The target was a RelE-type toxin from Bacillota, given as a sequence that may be one domain of the protein; toxins of this family are best known for cutting messenger RNA on the ribosome. The binder was a 77-residue minibinder, altered by a few residues at a time, with each variant compared with the best design so far, here called the reference. Every structure and every outcome below was computed; none was measured.

Target sequence: MTRAFIQTAEFSRNWDRLGFDDEDLRLLELDIMKHPDKYPVMQGTGGLRKARVALENKGKSGGARVCYVDFVFAETVYLITVFGKKEKANLSKEERNNIKKVIEALKKSLGGE

Starting binder sequence: EEEIIEALLNILAYWNGKPFNEFFKKFKKAKTKKDKEEVFKELFKLFGVDPDKVDLSKLVEIFDEVYEEEEEEEEEQ

Modelled complex:
Amino acid sequence: MTRAFIQTAEFSRNWDRLGFDDEDLRLLELDIMKHPDKYPVMQGTGGLRKARVALENKGKSGGARVCYVDFVFAETVYLITVFGKKEKANLSKEERNNIKKVIEALKKSLGGE
Amino acid sequence: EEEIIEALLNILAYWNGKPFNEFFKKFKKAKTKKDKEEVFKELFKLFGVDPDKVDLSKLVEIFDEVYEEEEEEEEEQ
Repeated sequence: MTRAFIQTAEFSRNWDRLGFDDEDLRLLELDIMKHPDKYPVMQGTGGLRKARVALENKGKSGGARVCYVDFVFAETVYLITVFGKKEKANLSKEERNNIKKVIEALKKSLGGE
Repeated sequence: EEEIIEALLNILAYWNGKPFNEFFKKFKKAKTKKDKEEVFKELFKLFGVDPDKVDLSKLVEIFDEVYEEEEEEEEEQ
């Protein structure tokens, strides 16, 4: 099973800011491809998944959170953003509903002929 | 298109800011297609995205469909 992986500018910026490099990214991508259902969809978002990535190279606790969407029908994973545990609290119901709207819009755009 | 997908990805990546929820409120309140296009233009300026590179008319159509479908789901419950 294969996937294309596409990073947003926000993901790339934060990945670098948190001290991750290209090898860290390769390992994350392999983990997602090997275990496509391992990381749960955040409730109410319509497909936004959250994975924990260790910060052990930096000796930091808590880890980072990678948010991504896996569009199986398009064989594509979009790496949306990444942040440290303290940087973002719980998503509100309003935020989850609005995230769902964007994900549905993405599906329509990708599923177009 | 690639530009539409990229624009949507930028919107999604921005979800943790104050303007994210405000954008959706403004879009819902807008009454005409041109007003809805202006809401997207305001948002893209915050990201530094050139709104002239994106088919705003198509984006409005896509979001109108998404809002319509969600309203139908809410009426079932």

The site was centred on the target's C-terminal helix, from about Glu94 to Leu110. Val102, Ala105 and Leu106 gave it a greasy face, while Lys101 and Lys108 supplied positive charge. Beside the helix lay strand residues such as Cys67, Tyr78 and Ile80, and, further off, the acidic Glu10. In the starting model, the binder's first helix set Ile5, Leu8, Leu9 and Leu12 against the greasy face, and Trp15 filled a pocket between helix and strands. Phe20 and Phe24 came from its second helix. Its fourth contributed Ile62, Phe63 and Val66, flanked by glutamates that paired with the target's lysines.

## Trial 1: Phe24Tyr and Val66Trp

Binder Phe24 had packed against target Asn98, Lys101 and Val102, and binder Val66 against Lys101, Glu104, Ala105 and Lys108. With both changed, the design ranked far worse, and the starting design remained the reference. Tyr24 kept only Asn98 and Trp66 only Lys101, while Asn21 and Lys25 lost their contacts with Glu94. Tryptophan is much larger than valine and may not have fitted, though the two changes cannot be separated.

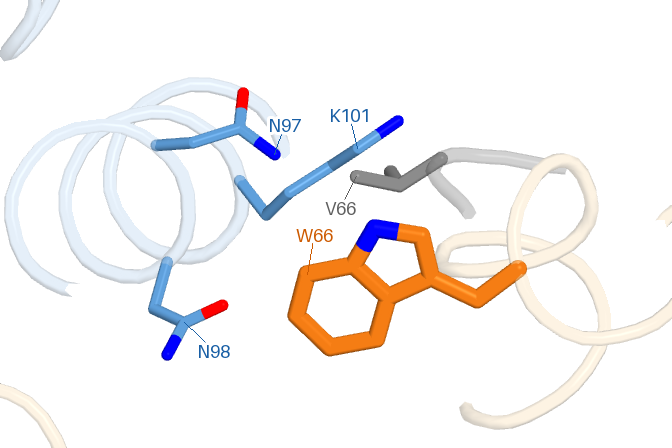
Val66Trp, with the old side chain in gray, the new one in orange and target residues Asn97, Asn98 and Lys101 in blue; the old binder is laid onto the new pose. These views use one predicted model apiece and draw its polar contacts as dashes; some don't hold up in repeat predictions, and the text doesn't count them.

## Trial 2: Asn10Lys and Glu75Lys

Neither Asn10, on the binder's first helix, nor Glu75, on its fourth, had a steady contact with the target. The double change was predicted to bind more tightly, and it became the new reference. Lys10 formed a salt bridge with target Glu10, despite lying near the like-charged Arg13, and binder Tyr14 gained a hydrogen bond to the same glutamate. Lys75 still touched nothing steadily. The new pairing of opposite charges probably helped, but a share for Glu75Lys cannot be excluded.

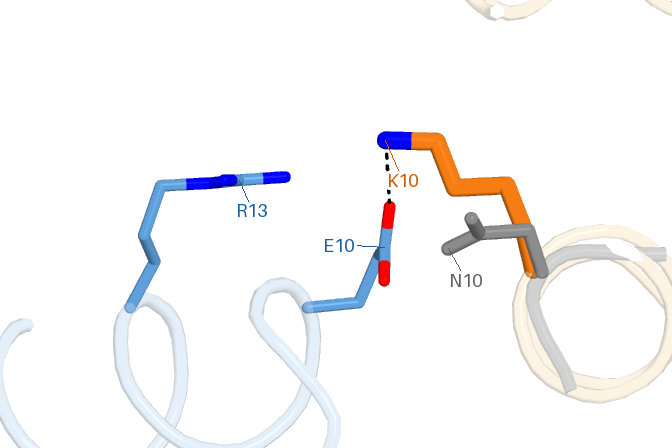
Asn10Lys beside target residues Glu10 and Arg13.

## Trial 3: Ile4Asp, Leu12Tyr and Glu69Asn

In the reference, Ile4 only grazed target Ser109, Leu12 packed against Ile80, Val102 and Ile103, and Glu69 held a salt bridge with Lys108. The triple change was much less likely to bind, by the model, and was not kept. No reliable placement emerged for the new side chains, so contacts cannot explain the result. One plausible factor is that tyrosine brought bulk and a polar hydroxyl to a greasy position.

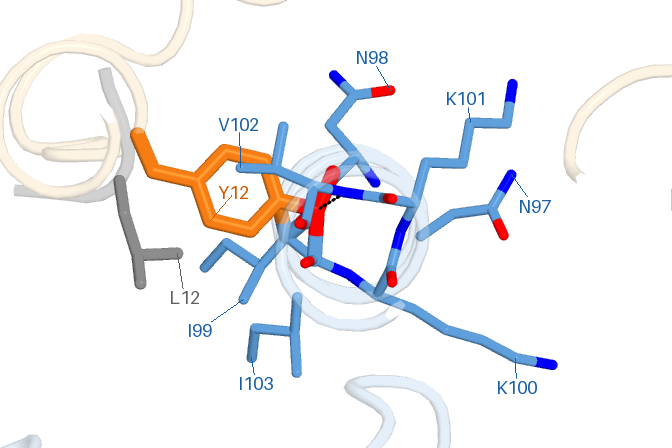
Leu12Tyr near target residues Ile99, Val102 and Ile103, with Asn97, Asn98, Lys100 and Lys101 also drawn.

## Trial 4: Tyr14Phe and Val66Glu

Tyr14 had both packed against target Glu10 and hydrogen-bonded to it; Val66 had its four contacts along the C-terminal helix. This pair ranked far lower than the reference, which stood. Phe14 still packed against Glu10 but, having no hydroxyl, could not keep the hydrogen bond. Glu66 made no steady contact, perhaps because a charged side chain was a poor replacement for valine's greasy one.

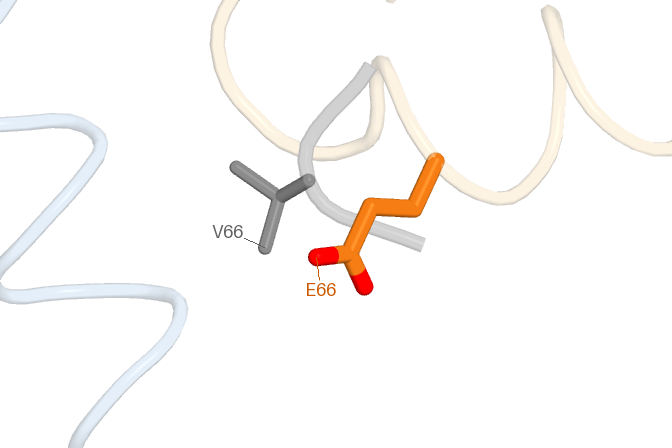
Val66Glu, with the old binder laid onto the new pose and no target residue near enough to be drawn.

## Trial 5: Phe20Asp, Phe24Thr and Glu65Ile

Phe20 had packed against target Asn98, Ile99 and Val102, and Phe24 against Asn98, Lys101 and Val102. Glu65 had packed against Lys108 and paired with its charge. Together the three changes were predicted to bind far more weakly, so none was carried forward. The new side chains could not be placed with confidence. The loss of two large aromatic groups is a likely cause, though not an isolated one.

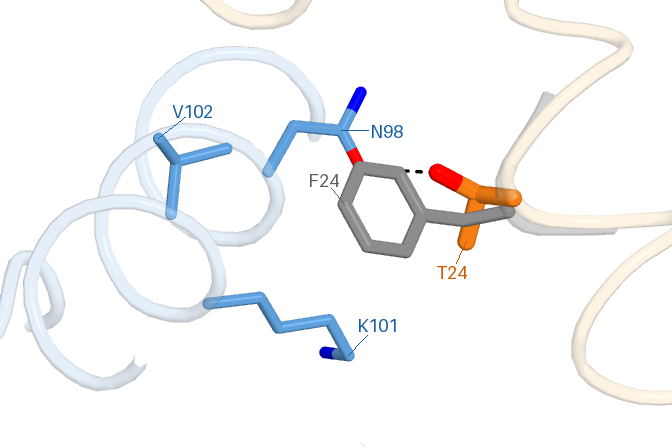
Phe24Thr facing target residues Asn98, Lys101 and Val102.

## Trial 6: Ala13Asn, Phe24Tyr and Val66Tyr

Ala13 had packed against target Glu10, while Phe24 and Val66 had the helix contacts already described. The variant ranked far worse, and the reference did not change. The binder shifted on the target. Asn13 hydrogen-bonded to the backbone of Ala9, and Tyr66 to that of Glu104, but Tyr24 kept only Lys101, and Tyr14 lost its hydrogen bond to Glu10. The added polar contacts apparently did not make up for the lost packing.

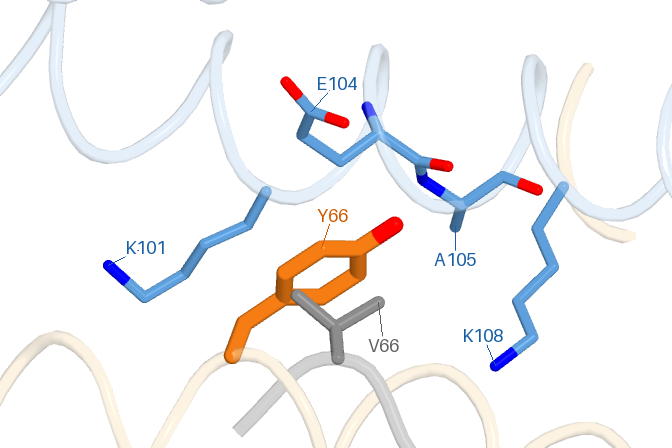
Val66Tyr among target residues Lys101, Glu104, Ala105 and Lys108.

## Trial 7: Leu8Trp and Phe24Gln

Leu8 had packed against target Val102, Ala105 and Leu106, and Phe24 against Asn98, Lys101 and Val102. By the model, the pair was much less likely to bind, and it was dropped. Trp8 kept Ala105 and Leu106 and hydrogen-bonded to Ser109; Gln24 hydrogen-bonded to Asn98 and Lys101. Both positions lost Val102, a greasy contact that the new hydrogen bonds may not have repaid.

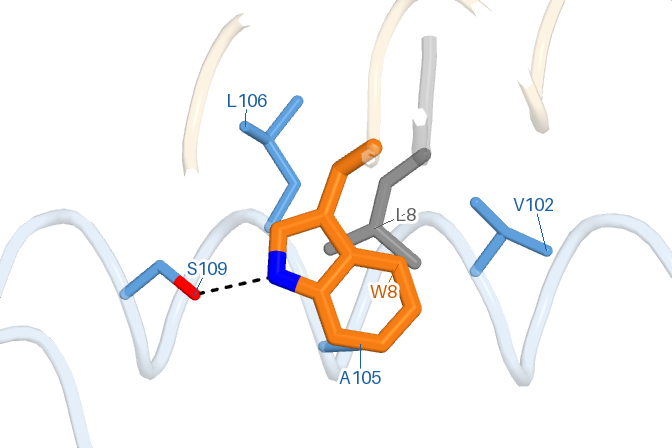
Leu8Trp with target residues Val102, Ala105, Leu106 and Ser109.

## Trial 8: Ile5Leu, Leu8Tyr and Phe24His

Ile5 had packed against target Ser109 and Leu110, next to Leu8 and its greasy patch; Phe24 had its usual three contacts. Far weaker binding was predicted for this combination, and the reference was retained. The model settled on no dependable position for the new side chains. Tyrosine and histidine are both more polar than the residues they replaced, which may have counted against them.

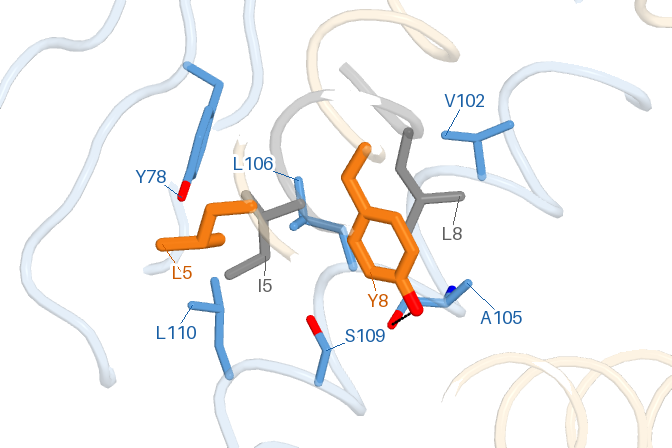
Ile5Leu and Leu8Tyr near target residues Tyr78, Val102, Ala105, Leu106, Ser109 and Leu110.

## Trial 9: Leu8Phe, Ile62Val and Glu70Arg

Here Leu8 had its three greasy contacts, Ile62 packed against target Ala105 and Lys108, and Glu70 packed against Lys101 and formed a salt bridge with it. The variant ranked worse, though not drastically so, and was set aside. Phe8 and Val62 kept every contact of the residues they replaced. Arg70 exchanged the salt bridge for one with Glu104 and came close to the like-charged Lys100, so the reversed charge is a reasonable suspect.

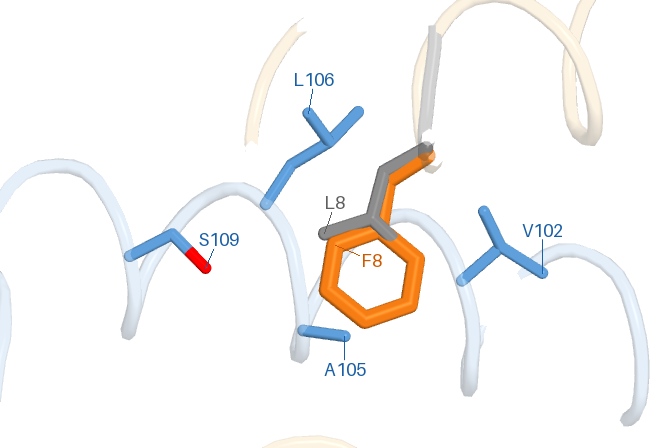
Leu8Phe against target residues Val102, Ala105, Leu106 and Ser109.

## Trial 10: Leu8Thr and Asn16Lys

Leu8 again faced target Val102, Ala105 and Leu106, while Asn16, in a loop, packed against Lys88. With both replaced, the design ranked far lower, leaving the reference in place. Thr8 lost Val102, and Lys16 moved to Phe83 and Ala89. Threonine is smaller and more polar than leucine, which probably weakened the greasy contact, but the effect of Asn16Lys was not separated.

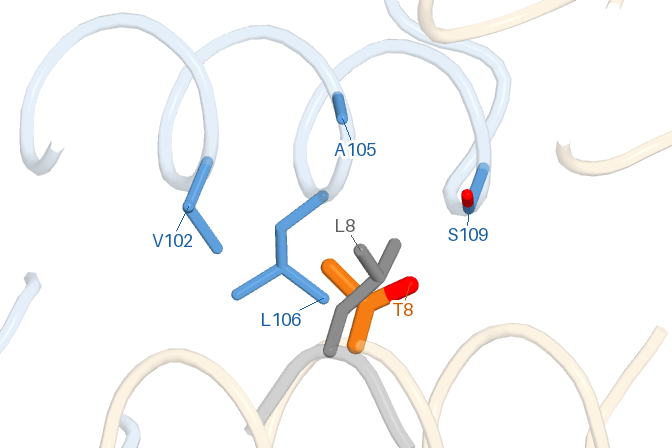
Leu8Thr with target residues Val102, Ala105, Leu106 and Ser109.

## Trial 11: Leu9Trp, Leu12Phe and Val66Phe

Leu9 had packed against target Tyr78 and Leu106, Leu12 against Ile80, Val102 and Ile103, and Val66 against its four helix residues. The three aromatic replacements made binding much less likely, by the model, and were discarded. None of them could be placed reliably. All were greasy but larger than the originals, so crowding is a possible reason.

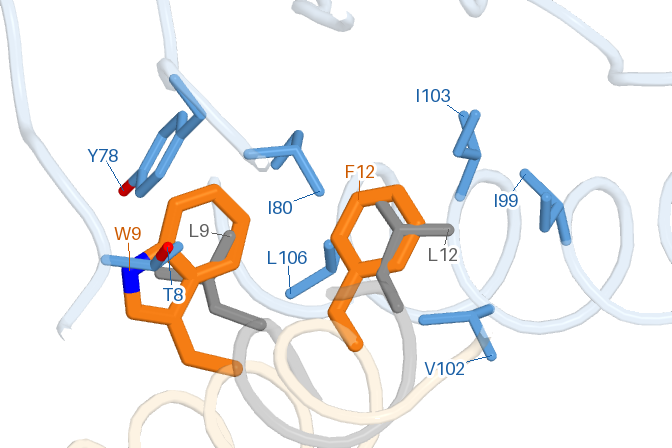
Leu9Trp and Leu12Phe around target residues Tyr78, Ile80, Val102, Ile103 and Leu106, with Thr8 and Ile99 also drawn.

## Trial 12: Leu9Thr, Leu12Val and Val66Lys

The same three positions changed again, from the same starting contacts. This version, too, ranked far worse than the reference, which was kept. The pose shifted. Thr9 packed against target Ile6 and Tyr78 and hydrogen-bonded to Tyr78, Val12 kept only Val102, and Lys66 had no steady contact. Two smaller side chains and a charged one probably left less greasy packing.

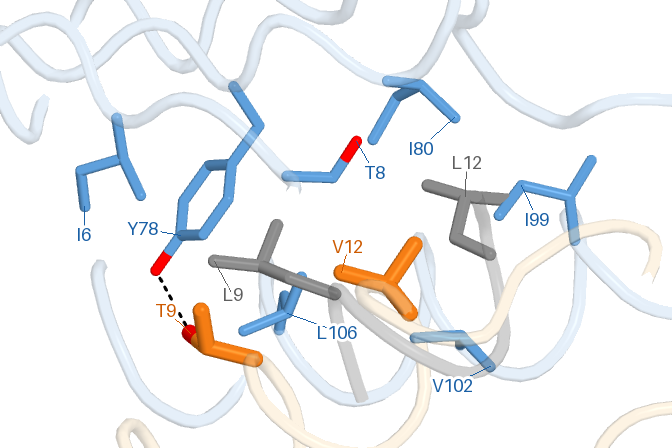
Leu9Thr and Leu12Val near target residues Ile6, Tyr78, Ile80, Val102 and Leu106, with Thr8 and Ile99 also drawn.

## Trial 13: Lys10Asn, Trp15Met and Val66Glu

Lys10 had its salt bridge with target Glu10. Trp15 filled a pocket lined by Met42, Leu48, Cys67, Phe83, Glu87, Leu91 and Ile99, and Val66 packed along the helix. The predicted binding was far weaker, and all three changes were abandoned. Asn10 made no steady contact. Met15 kept Leu48, Cys67 and Ile99 and added Ile80, while Glu66 gained a salt bridge with Lys108 but lost its packing on Ala105. Losing the charge pair at Glu10 may have contributed, as may either of the other changes.

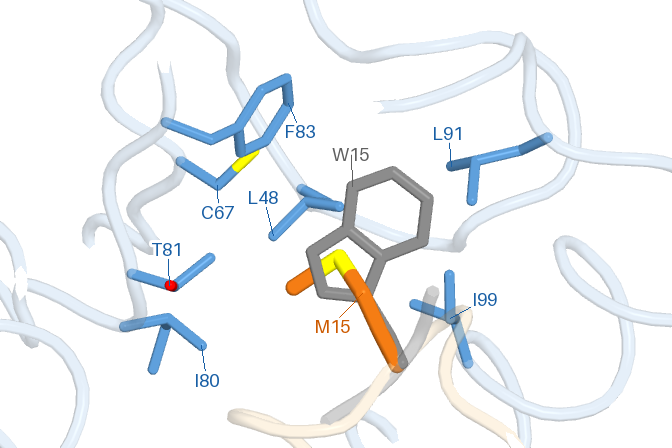
Trp15Met in the pocket formed by target residues Leu48, Cys67, Ile80, Thr81, Phe83, Leu91 and Ile99.

## Trial 14: Leu8Lys and Glu70His

Leu8 had sat on target Val102, Ala105 and Leu106, and Glu70 had packed against Lys101 and paired with it. The double change ranked far worse; the reference was unaffected. Neither new side chain had a trustworthy position. A charged lysine would be expected to suit a greasy patch badly, and histidine could not offer glutamate's negative charge to Lys101.

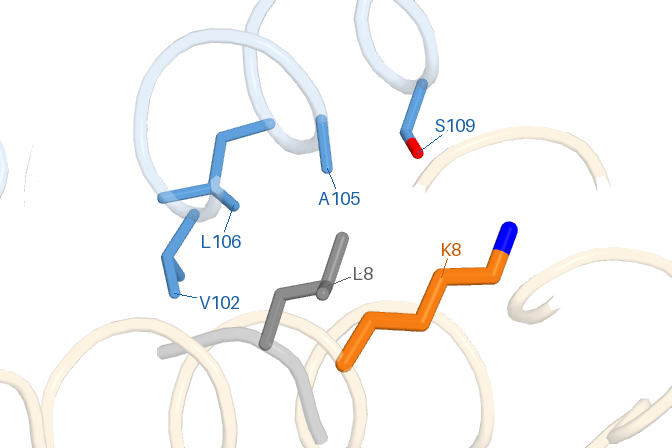
Leu8Lys near target residues Val102, Ala105, Leu106 and Ser109, with the variant laid onto the earlier design's pose.

## Trial 15: Asn16Ile and Glu69Asp

Asn16 had packed against target Lys88, and Glu69 had formed a salt bridge with Lys108. Together the changes were much less likely to yield a binder, by the model, and neither was adopted. Asp69 kept the salt bridge. Ile16 packed against Leu48, Cys67, Ile80, Thr81 and Ile99, and its backbone hydrogen-bonded to Lys88. Tyr14, however, lost all contact with Glu10. That loss may matter, but the contacts do not clearly account for so large a drop.

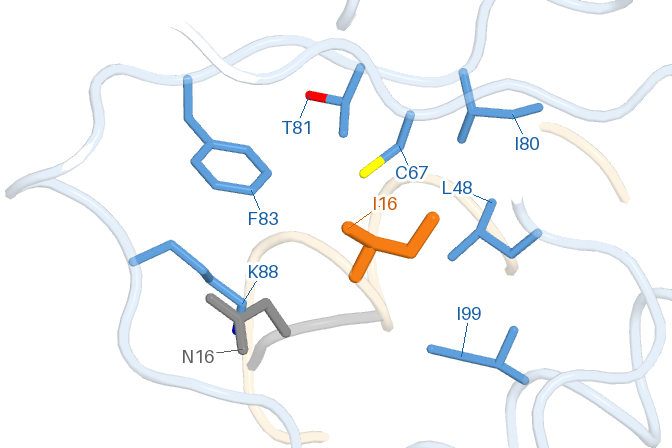
Asn16Ile near target residues Leu48, Cys67, Ile80, Thr81, Phe83, Lys88 and Ile99.

## Trial 16: Glu1Asn, Val66Ile and Glu74Lys

Glu1 and Glu74 had no steady contact with the target, whereas Val66 packed against Lys101, Glu104, Ala105 and Lys108. The triple change ranked better and replaced the reference. The side chain of Asn1 hydrogen-bonded to the backbone of Ser109, Ile66 kept all four of valine's contacts, and Lys74 still touched nothing steadily. Isoleucine is slightly larger and just as greasy, so it may have packed a little better, but the gain cannot be assigned to any one change.

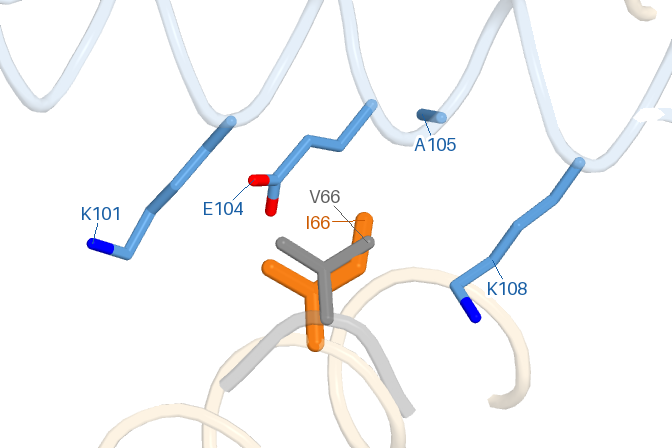
Val66Ile with target residues Lys101, Glu104, Ala105 and Lys108.

## Trial 17: Glu3Ala and Glu70Asp

Glu3 had no steady contact; Glu70 now had a hydrogen bond to target Asn97 as well as its salt bridge with Lys101. The pair was predicted to bind more weakly, and the reference held. Asp70 kept the salt bridge but lost the hydrogen bond and lay near the like-charged Glu104. The shorter acid may have been less well suited, though Glu3Ala changed at the same time.

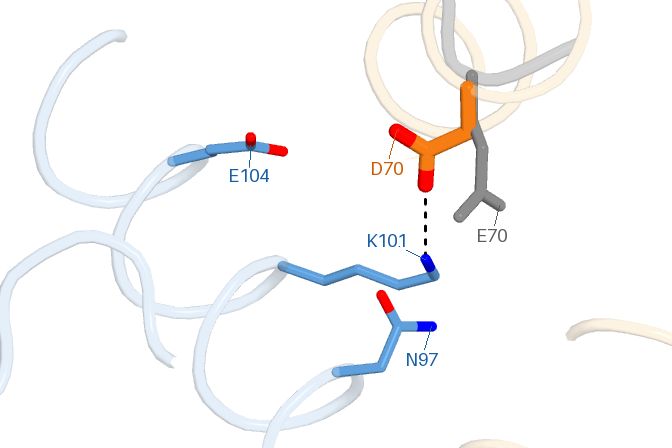
Glu70Asp beside target residues Asn97, Lys101 and Glu104.

## Trial 18: Trp15Phe, Lys45Arg and Glu70Asp

Trp15 had packed against target Met42, Leu48, Cys67, Phe83, Leu91 and Ile99. Lys45 had touched nothing steadily, and Glu70 had the two contacts just described. This design ranked about level with the reference, which was not replaced. Phe15 kept Leu48, Cys67, Leu91 and Ile99, and Asp70 again kept only the salt bridge. Phenylalanine, also aromatic and greasy, probably preserved much of the pocket packing. The level result also means that losing the Asn97 hydrogen bond need not lower the rank.

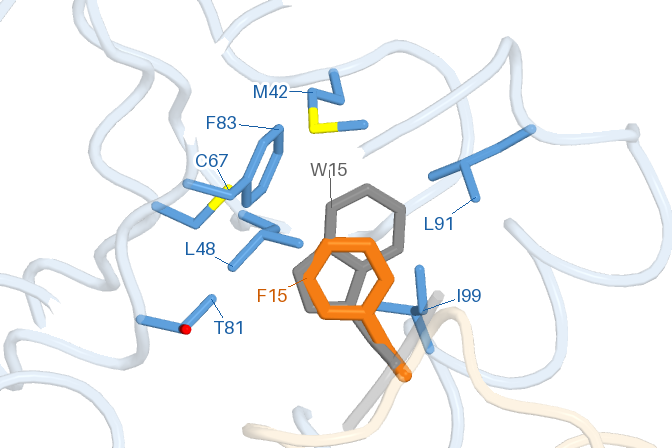
Trp15Phe in the pocket of target residues Met42, Leu48, Cys67, Thr81, Phe83, Leu91 and Ile99.

## The final design

The best design overall was the one from Trial 16, which carried Glu1Asn, Asn10Lys, Val66Ile, Glu74Lys and Glu75Lys. It ranked better than the starting design, and its interface was modelled with confidence.

Final binder sequence: NEEIIEALLKILAYWNGKPFNEFFKKFKKAKTKKDKEEVFKELFKLFGVDPDKVDLSKLVEIFDEIYEEEEEEKKEQ

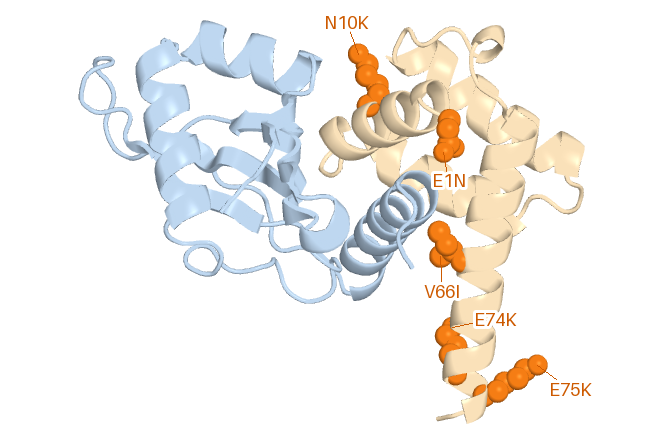
The whole final complex, with the target in pale blue, the binder in pale orange and the side chains that differ from the start as orange spheres.

## What this target favoured in a binder

The predictions favoured a greasy core set against the target's C-terminal helix. Binder positions 8, 9 and 12 appeared best served by leucine: polar, charged, smaller and bulkier replacements all came in designs that ranked lower, although always alongside other changes. Leu8Phe, which kept its contacts, belonged to one of the milder losses. Position 24 seemed to need phenylalanine, since every variant with a modelled pose lost its contact with Val102. At position 66, compact, branched valine or isoleucine was favoured over aromatic or charged side chains. Position 15 favoured a large aromatic, with tryptophan and phenylalanine about level in the one comparison available.

Around that core, charge mattered. A lysine at position 10 was favoured opposite Glu10, and acids at positions 65, 69 and 70 suited Lys101 and Lys108. Glutamate was the safer choice at position 70, because aspartate gave one lower rank and one level result. What the predictions advised against was burying charge in the greasy patch, crowding it with oversized rings, or giving up its packing for new hydrogen bonds. Since nearly every trial combined several changes, these remain tendencies rather than proven rules for single residues.